# Fitting a helical minibinder to a bacterial STAS domain

This site asks a binder to cover a largely nonpolar patch of helices while accommodating the acidic side chains around its edge. Burying hydrocarbon is favorable, but burying a charge without a partner is costly. The target is a STAS domain-containing protein from a Burkholderiales bacterium, and the binder has 85 residues. All structures and binding effects here are computed, and none is measured.

Target sequence: MVRNGATISIVGAITIDNVSGLIETGRAKLDPGVREIDLRGLNEVDSSAIGLLLEWQRSAQARHGVCLRFTNLPENLRSLATLYDVLELIPAS

Starting binder: MLEEAARRIEEDPELRERAARAAARHPPSVSDIKRAIRRSSPEVRERLLRIFRRLFEIAYERARRRGKPELMLVVGFLYFLIRRQ

Computed backbone of the complex, before any changes:
């Protein structure tokens, strides 16, 4: 996870195999100054990725009173969110 | 409703097999879920359950409201696999 201003960029994978550790990483790195999560660099996802984004949003709201914006959703993540009919739960703007 | 769906899948072998076929094309796969659960500490399993419970509760209710019974089976089965460990 790479920070640039109010944006954190994520590269690689978010799957059931690593999502538990990313919850902890998010708790450590998503401080009150973070407002945007850039997902352009994701190249492997399953439905756990959507669950992680929802958990990060819940945590940011509960701990800091902020709403995260998720940008540049890769097509495979968008397809998964569409499949489960939950795309509207991922605020992109 | 999701907990009831998972319980019915757990208790009814015919429904469970139908749900498994419906879920076969959705990542994470059944084998991926089983592998991840088997390798996980209880603490990791609780985190996985928390993440998937929230997502699948929303998806199940939306599928129910929008008349998508196939998706209801998929979500119910995936949740059943995760919570039974």
């Amino acid at each position: 996870m790479v920070r640039n201003g109010a944006t954190i960029s994520i590269v690689g994978a978010i799957t059931i195999d690593n999502v538990s550790g990313l919850i902890e990483t998010g708790r450590a790195k998503l401080d009150p100054g973070v407002r945007e999560i850039d997902l352009r660099g994701l190249n492997e996802v399953d439905s756990s990725a959507i669950g992680l984004l929802l958990e990060w949003q819940r945590s940011a709201q509960a701990r800091h009173g902020v709403c995260l914006r998720f940008t540049n959703l890769p097509e495979n993540l968008r397809s998964l969110a569409t499949l489960y009919d939950v795309l509207e739960l991922i605020p992109a703007s | 409703m999701l907990e009831e769906a998972a319980r019915r899948i757990e208790e009814d072998p015919e429904l469970r097999e139908r749900a498994a076929r419906a879920a076969a094309r959705h990542p994470p796969s059944v084998s991926d879920i089983k592998r991840a659960i088997r390798r996980s500490s209880p603490e990791v399993r609780e985190r996985l359950l928390r993440i998937f419970r929230r997502l699948f509760e929303i998806a199940y209710e939306r599928a129910r409201r929008r008349g998508k019974p196939e998706l209801m089976l998929v979500v119910g089965f995936l949740y059943f696999l995760i919570r039974r460990q």

Each round edits the incumbent, the best binder up to that point, and is judged against it.

## The central helix and its neighbors

Round 1 tries Ile33→Leu/Leu55→Tyr, and predicted affinity falls sharply. In the incumbent, Ile33 on binder helix 3 touches the target's Ile16, while Leu55 on helix 4 rests against the target's Ser47 and Ile50. The variant has no reliable docked arrangement. Tyrosine may bury an unpaired hydroxyl, but either edit could be responsible.

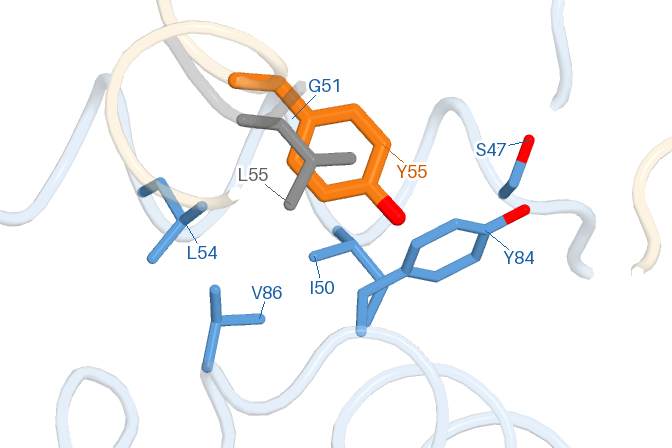
Leu55→Tyr near target Ser47, Ile50, Leu54 and Tyr84, with the old side chain gray, the new one orange and target residues blue. In every panel, a dashed line is a polar contact in that particular model; some don't hold up in repeat predictions, and the text doesn't count them.

In round 2, Ala36→Leu/Ile51→Ala is predicted to be much weaker than the incumbent. Binder Ala36 sits against target Ile16, and binder Ile51 covers target Val19, Ile23 and Gly51. The edits add bulk at one spot and remove it at another, so crowding and a cavity are both plausible. No dependable complex emerges to distinguish them.

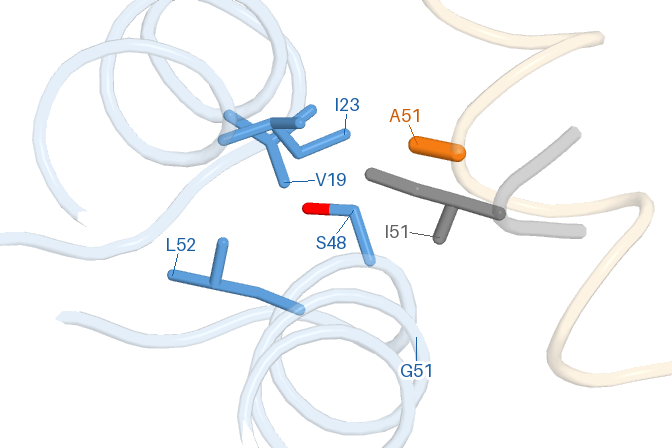
Ile51→Ala beside target Val19, Ile23 and Gly51.

In terms of predicted binding, round 3's Leu55→Arg/Arg62→Lys is a large step backward. The first edit brings a charge to the nonpolar surface at target Ile50. The second shortens an arginine that hydrogen-bonds to the backbone of target Asp85, pairs with Glu88 and touches Leu89. Burying a charge seems the likelier problem, although the variant's placement is too uncertain to tell.

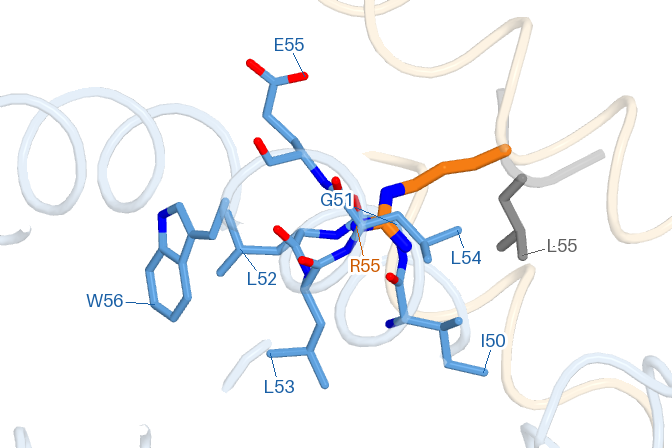
Leu55→Arg, laid onto the earlier pose, near target Ile50, Gly51 and Leu54.

## The surface around target Tyr84

For round 4, the model suggests that Leu71→Trp leaves affinity far lower. Leu71, on binder helix 5, lies against the target's Tyr84. With tryptophan the binder finds no convincing position, perhaps because the double ring needs more room than is available.

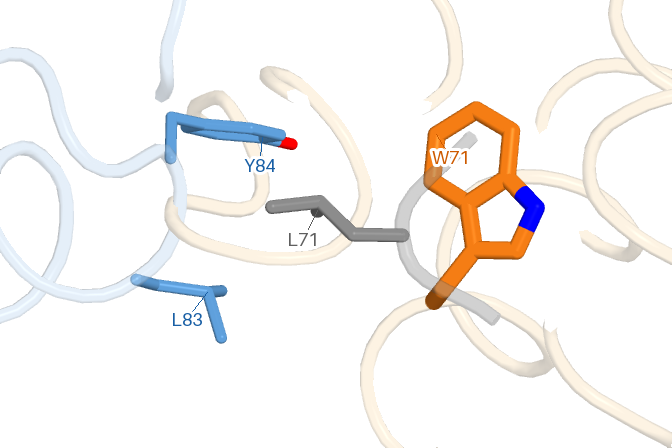
Leu71→Trp, laid onto the earlier pose, beside target Leu83 and Tyr84.

Round 5's Leu71→Phe is expected to bind much worse than the incumbent. This smaller ring also yields no trustworthy complex. Since both substitutions stay hydrophobic, the inference is that the space beside target Tyr84 suits leucine's size and shape better than a rigid ring.

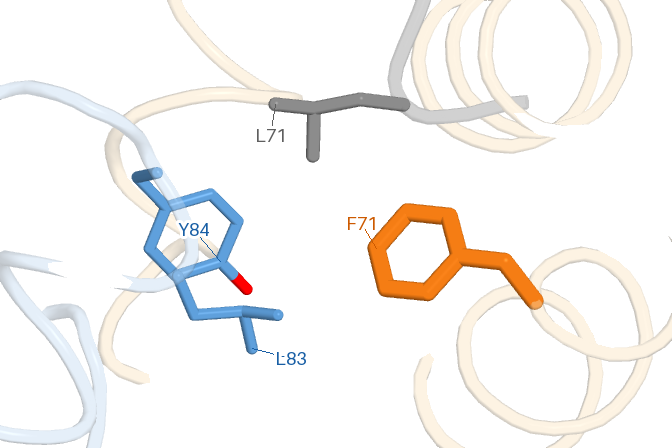
Leu71→Phe, laid onto the earlier pose, beside target Leu83 and Tyr84.

## The target helix from Ser47 to Leu54

Round 6 tries Phe52→Tyr/Leu55→Phe, and predicted affinity rises sharply. Binder Phe52 touches target Ile16, Ser47 and Ser48. Tyrosine gives up Ile16 but hydrogen-bonds to Ser47 and the backbone of Ser48, so its hydroxyl appears well matched to this polar spot. Binder Phe55 keeps target Ile50 and trades Ser47 for Gly51, Leu54 and Tyr84, a broader and mostly nonpolar footprint.

Elsewhere, binder Ser29 gains a hydrogen bond to target Tyr84, while binder Arg47 loses its salt bridge to target Glu24. The two edits cannot be credited separately, and both pass into the new incumbent.

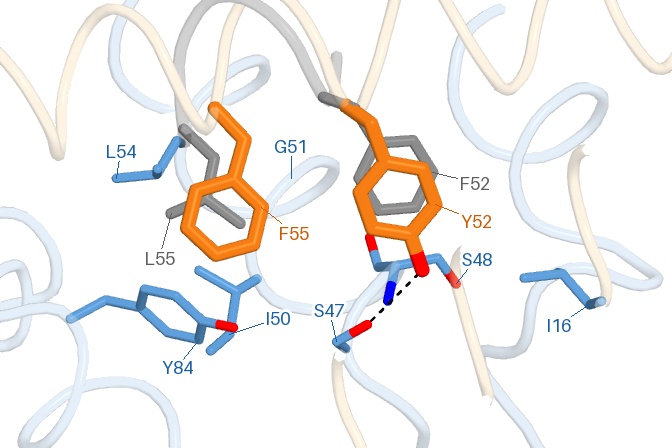
Phe52→Tyr/Leu55→Phe among target Ser47, Ser48, Ile50, Leu54 and Tyr84.

## The Asp85 edge and the face of binder helix 4

In round 7, Arg66→Met is computed to be weaker than the incumbent. Arg66, on binder helix 4, forms salt bridges with target Asp85 and Glu88. Methionine still touches Asp85 but offers no charge, which probably explains the loss.

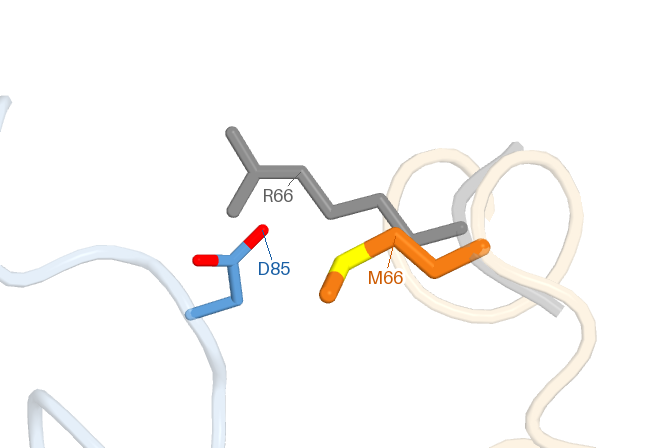
Arg66→Met beside target Asp85, with the old binder laid onto the new pose.

For predicted binding, round 8's Arg47→Glu/Ile51→Gly is a major setback. Binder residue 47 touches target Ser20 with either charge. Glycine at binder position 51, however, abandons target Val19 and Ile23 and only grazes Gly51, and the binder shifts on the target. Lost hydrophobic cover and glycine's poor helix propensity are plausible causes, though the charge reversal may contribute.

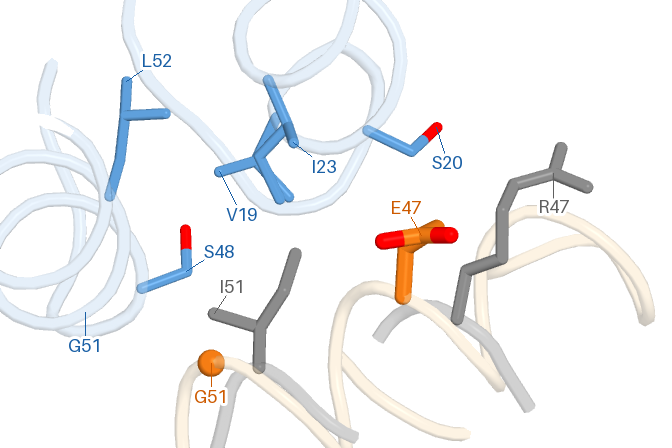
Arg47→Glu/Ile51→Gly near target Val19, Ser20, Ile23 and Gly51.

The model puts affinity far lower for round 9's Phe55→Asn/Arg62→Asn. A small polar amide replaces the ring covering target Ile50, Leu54 and Tyr84, and another replaces the arginine paired with target Glu88. No credible binding mode remains, and either loss might be enough.

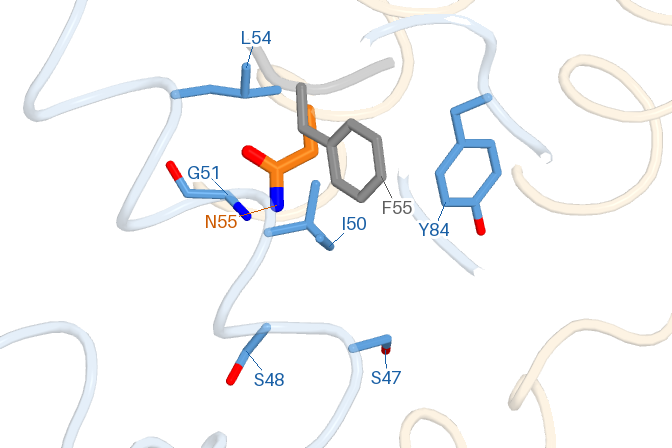
Phe55→Asn near target Ile50, Gly51, Leu54 and Tyr84.

Against the incumbent, round 10's Tyr52→Asp is predicted to bind far worse. The binder's tyrosine both covers and hydrogen-bonds to target Ser47 and Ser48, whereas the variant cannot be placed with any certainty. Aspartate is probably too short for that role, and it brings negative charge toward target Asp46.

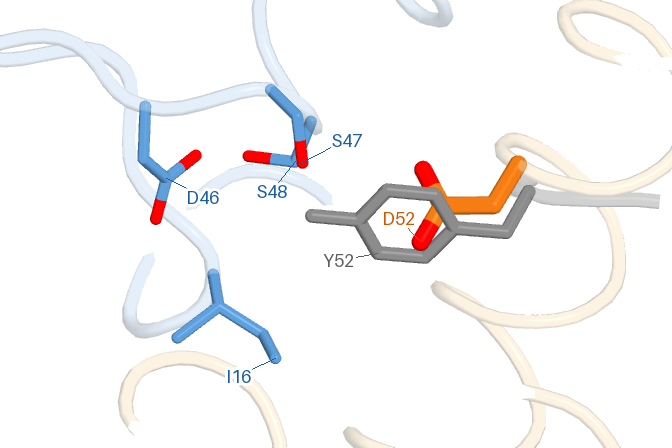
Tyr52→Asp near target Ile16, Asp46, Ser47 and Ser48.

Round 11 tries Ile51→Trp/Lys68→Gln, and expected affinity drops steeply. Tryptophan may overfill the space at target Val19, Ile23 and Gly51, while glutamine removes the charge with which a binder loop pairs with target Asp85. The complex is again unresolved. Both shrinking and enlarging binder Ile51 accompany large predicted losses, but always alongside another edit.

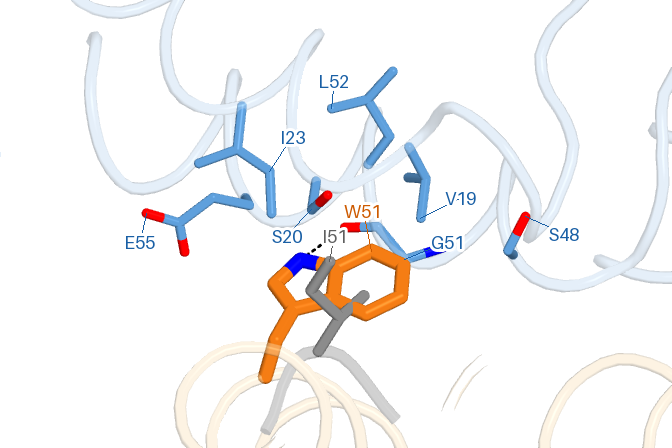
Ile51→Trp among target Val19, Ile23, Gly51 and Glu55.

## The start of binder helix 3 and the Leu89 flank

In round 12, Pro28→Glu is predicted to be stronger than the incumbent. Neither residue holds a persistent contact with the target at this stage, so direct contacts do not explain the gain. Replacing proline may let binder helix 3 settle differently. Binder Arg39 gains a salt bridge to target Glu44, and binder Phe56 meets target Tyr84, although binder Arg35 loses its bridge to target Asp46. Glu28 is carried forward.

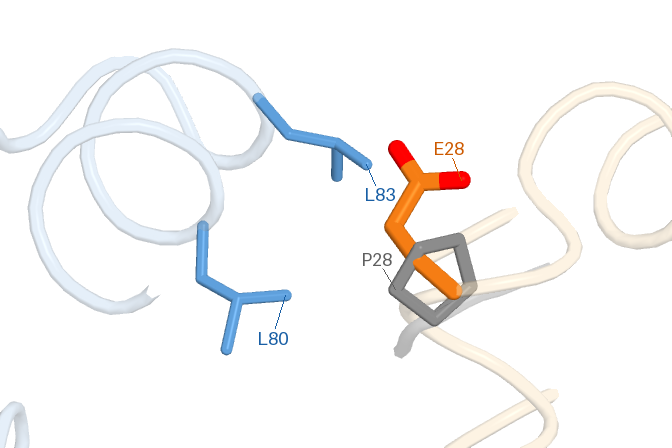
Pro28→Glu near target Leu80 and Leu83, with the old binder laid onto the new pose.

Round 13's Glu28→Asp/Arg62→Pro is a long step backward in modelled binding, and it gives no reliable complex. The first edit shortens a side chain with no lasting target contact. The second removes the arginine's links to target Asp85, Glu88 and Leu89 and puts proline inside binder helix 4, making it the stronger suspect.

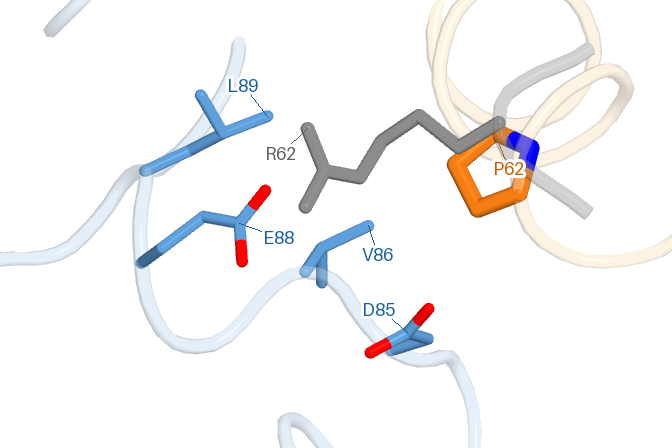
Arg62→Pro near target Asp85, Glu88 and Leu89.

The model suggests that Ile58→Lys/Arg62→Lys, in round 14, lowers affinity greatly. Binder Lys62 keeps the hydrogen bond to target Asp85's backbone and the salt bridge to Glu88, but loses Leu89. Binder Lys58 gives up isoleucine's contact with target Leu54 and merely brushes Leu89. Retaining the polar links appears insufficient when nonpolar cover is lost, though neither edit is tested alone.

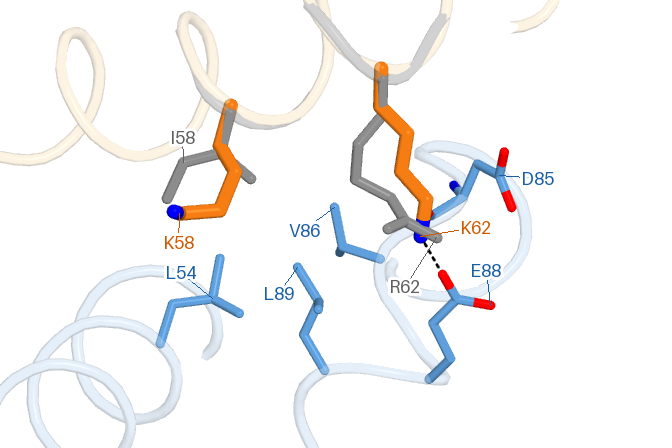
Ile58→Lys/Arg62→Lys near target Leu54, Asp85, Glu88 and Leu89.

## Binder helix 3 and the target's Ser47 region

Round 15's Ser29→Leu/Ala36→Val is expected to bind better than the incumbent. Both original side chains on binder helix 3 only skim the target. Leu29 now rests against target Leu83 and Tyr84, and Val36 against target Ile16 and Asp46. Nearby, binder Glu28 reaches target Leu83. Modest extra bulk seems to fill gaps at both ends of this stretch, and the pair joins the incumbent with its credit shared.

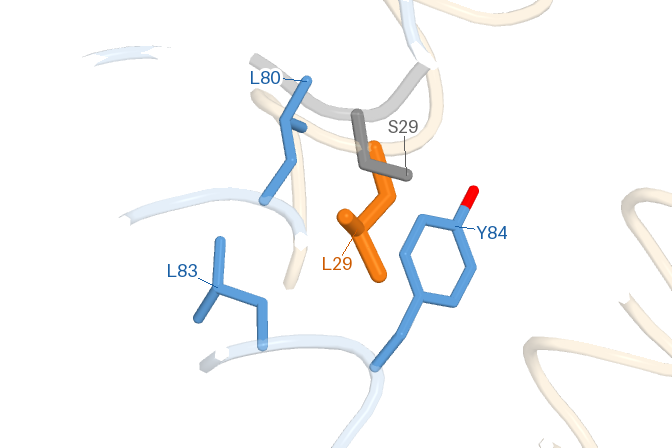
Ser29→Leu beside target Leu80, Leu83 and Tyr84.

Round 16 tries Arg39→Ser, and predicted affinity goes down. Binder Arg39 touches target Thr15 and forms salt bridges with Asp17 and Glu44. Serine keeps none of these, and binder residues 28 and 29 also lose target Leu83. A long positive side chain probably helps hold this helix against the acidic loops.

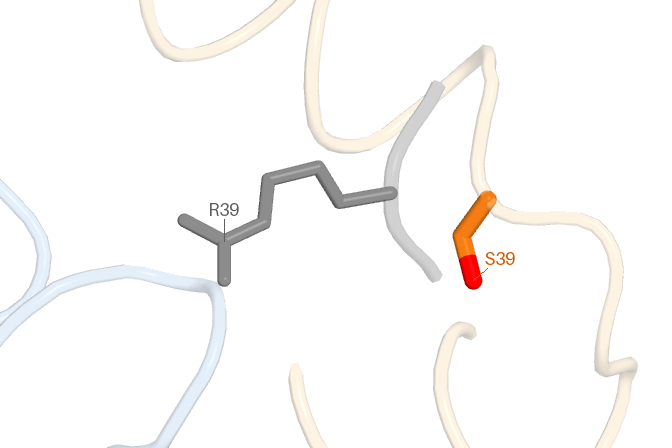
Arg39→Ser, with the old binder laid onto the new pose and no target residue close enough to be drawn.

In round 17, Leu29→Ile/Arg54→Gln is computed to be about equivalent to the incumbent, which stays. Binder Ile29 preserves the contacts with target Leu83 and Tyr84. Binder Gln54 gives up a salt bridge to target Glu55 but also removes a positive charge near target Arg58, so those effects may cancel.

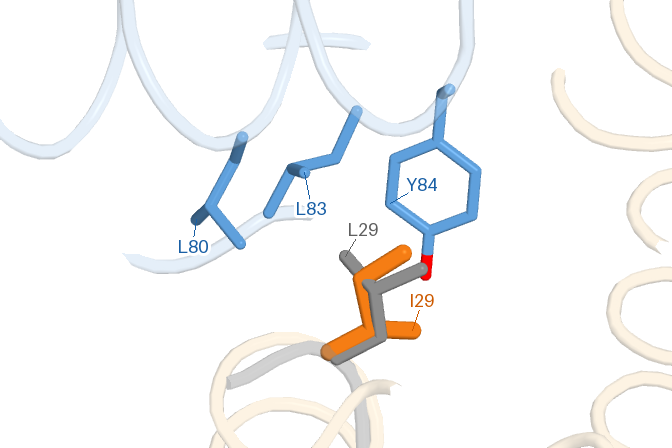
Leu29→Ile beside target Leu80, Leu83 and Tyr84.

For predicted binding, round 18's Asp32→Glu/Phe55→Ile is neither a clear gain nor a loss, and the incumbent is kept. Binder Glu32 retains aspartate's hydrogen bonds to target Ser47 and its contact with Leu80, while approaching the like-charged Asp46. Binder Ile55 holds target Ile50 and Gly51 but releases Ser47, Leu54 and Tyr84. New contacts from binder Ala59 to target Tyr84 and binder Ile51 to target Ser48 may compensate. In this setting, position 55 does not appear to require a ring.

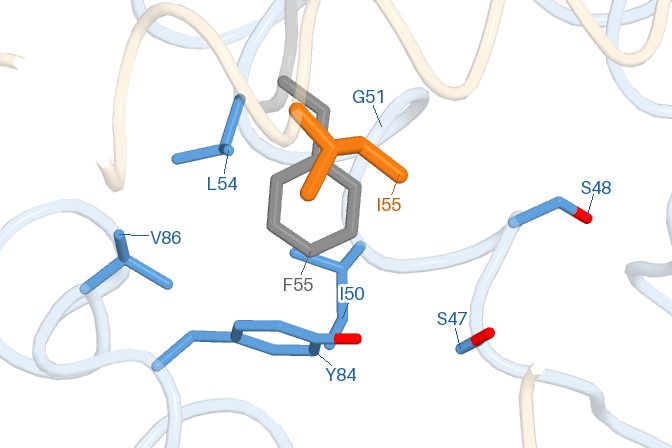
Phe55→Ile among target Ser47, Ile50, Gly51, Leu54 and Tyr84.

## The assembled interface

The best design is the incumbent from round 15, carrying Pro28→Glu/Ser29→Leu/Ala36→Val/Phe52→Tyr/Leu55→Phe. It is predicted to bind far better than the starting binder, with a confidently modelled interface.

Final binder: MLEEAARRIEEDPELRERAARAAARHPELVSDIKRVIRRSSPEVRERLLRIYRRFFEIAYERARRRGKPELMLVVGFLYFLIRRQ

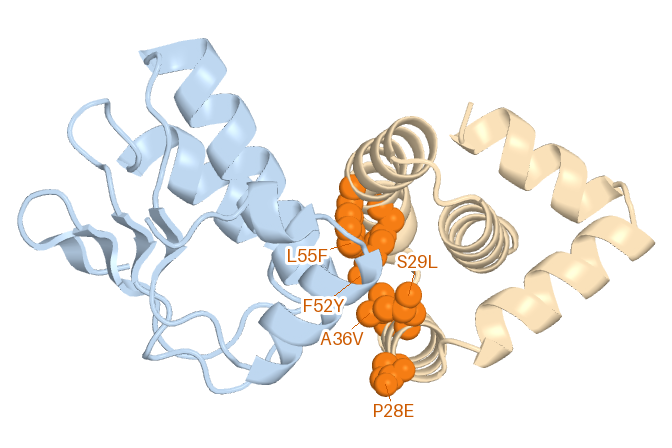
The whole final complex, with the target pale blue, the binder pale orange and side chains that differ from the start as orange spheres.

The predictions favor a closely fitted nonpolar center. On the binder, that means phenylalanine or possibly isoleucine at 55 over target Ile50 and Gly51, isoleucine at 51 against target Val19 and Ile23, and isoleucine at 58 against target Leu54. Target Tyr84 suits leucine at binder position 71 and leucine or isoleucine at 29, while target Ile16 accommodates valine at 36.

Target Ser47 and Ser48 call for hydrogen-bonding partners, supplied by binder Tyr52 and, for Ser47, an acidic residue at 32. The acidic edges favor long positive side chains: binder Arg39 toward target Asp17 and Glu44, and binder Arg62, Arg66 and Lys68 toward target Asp85 and Glu88. At binder position 28, glutamate is favored over proline, probably indirectly.

The clearest things to avoid in the binder, as modelled, are aromatic rings at 71, aspartate at 52, and removal of the arginine at 39 or 66. Paired edits also argue, less firmly, against polar or charged residues at 55 and 58, large size changes at 51, and replacing Arg62.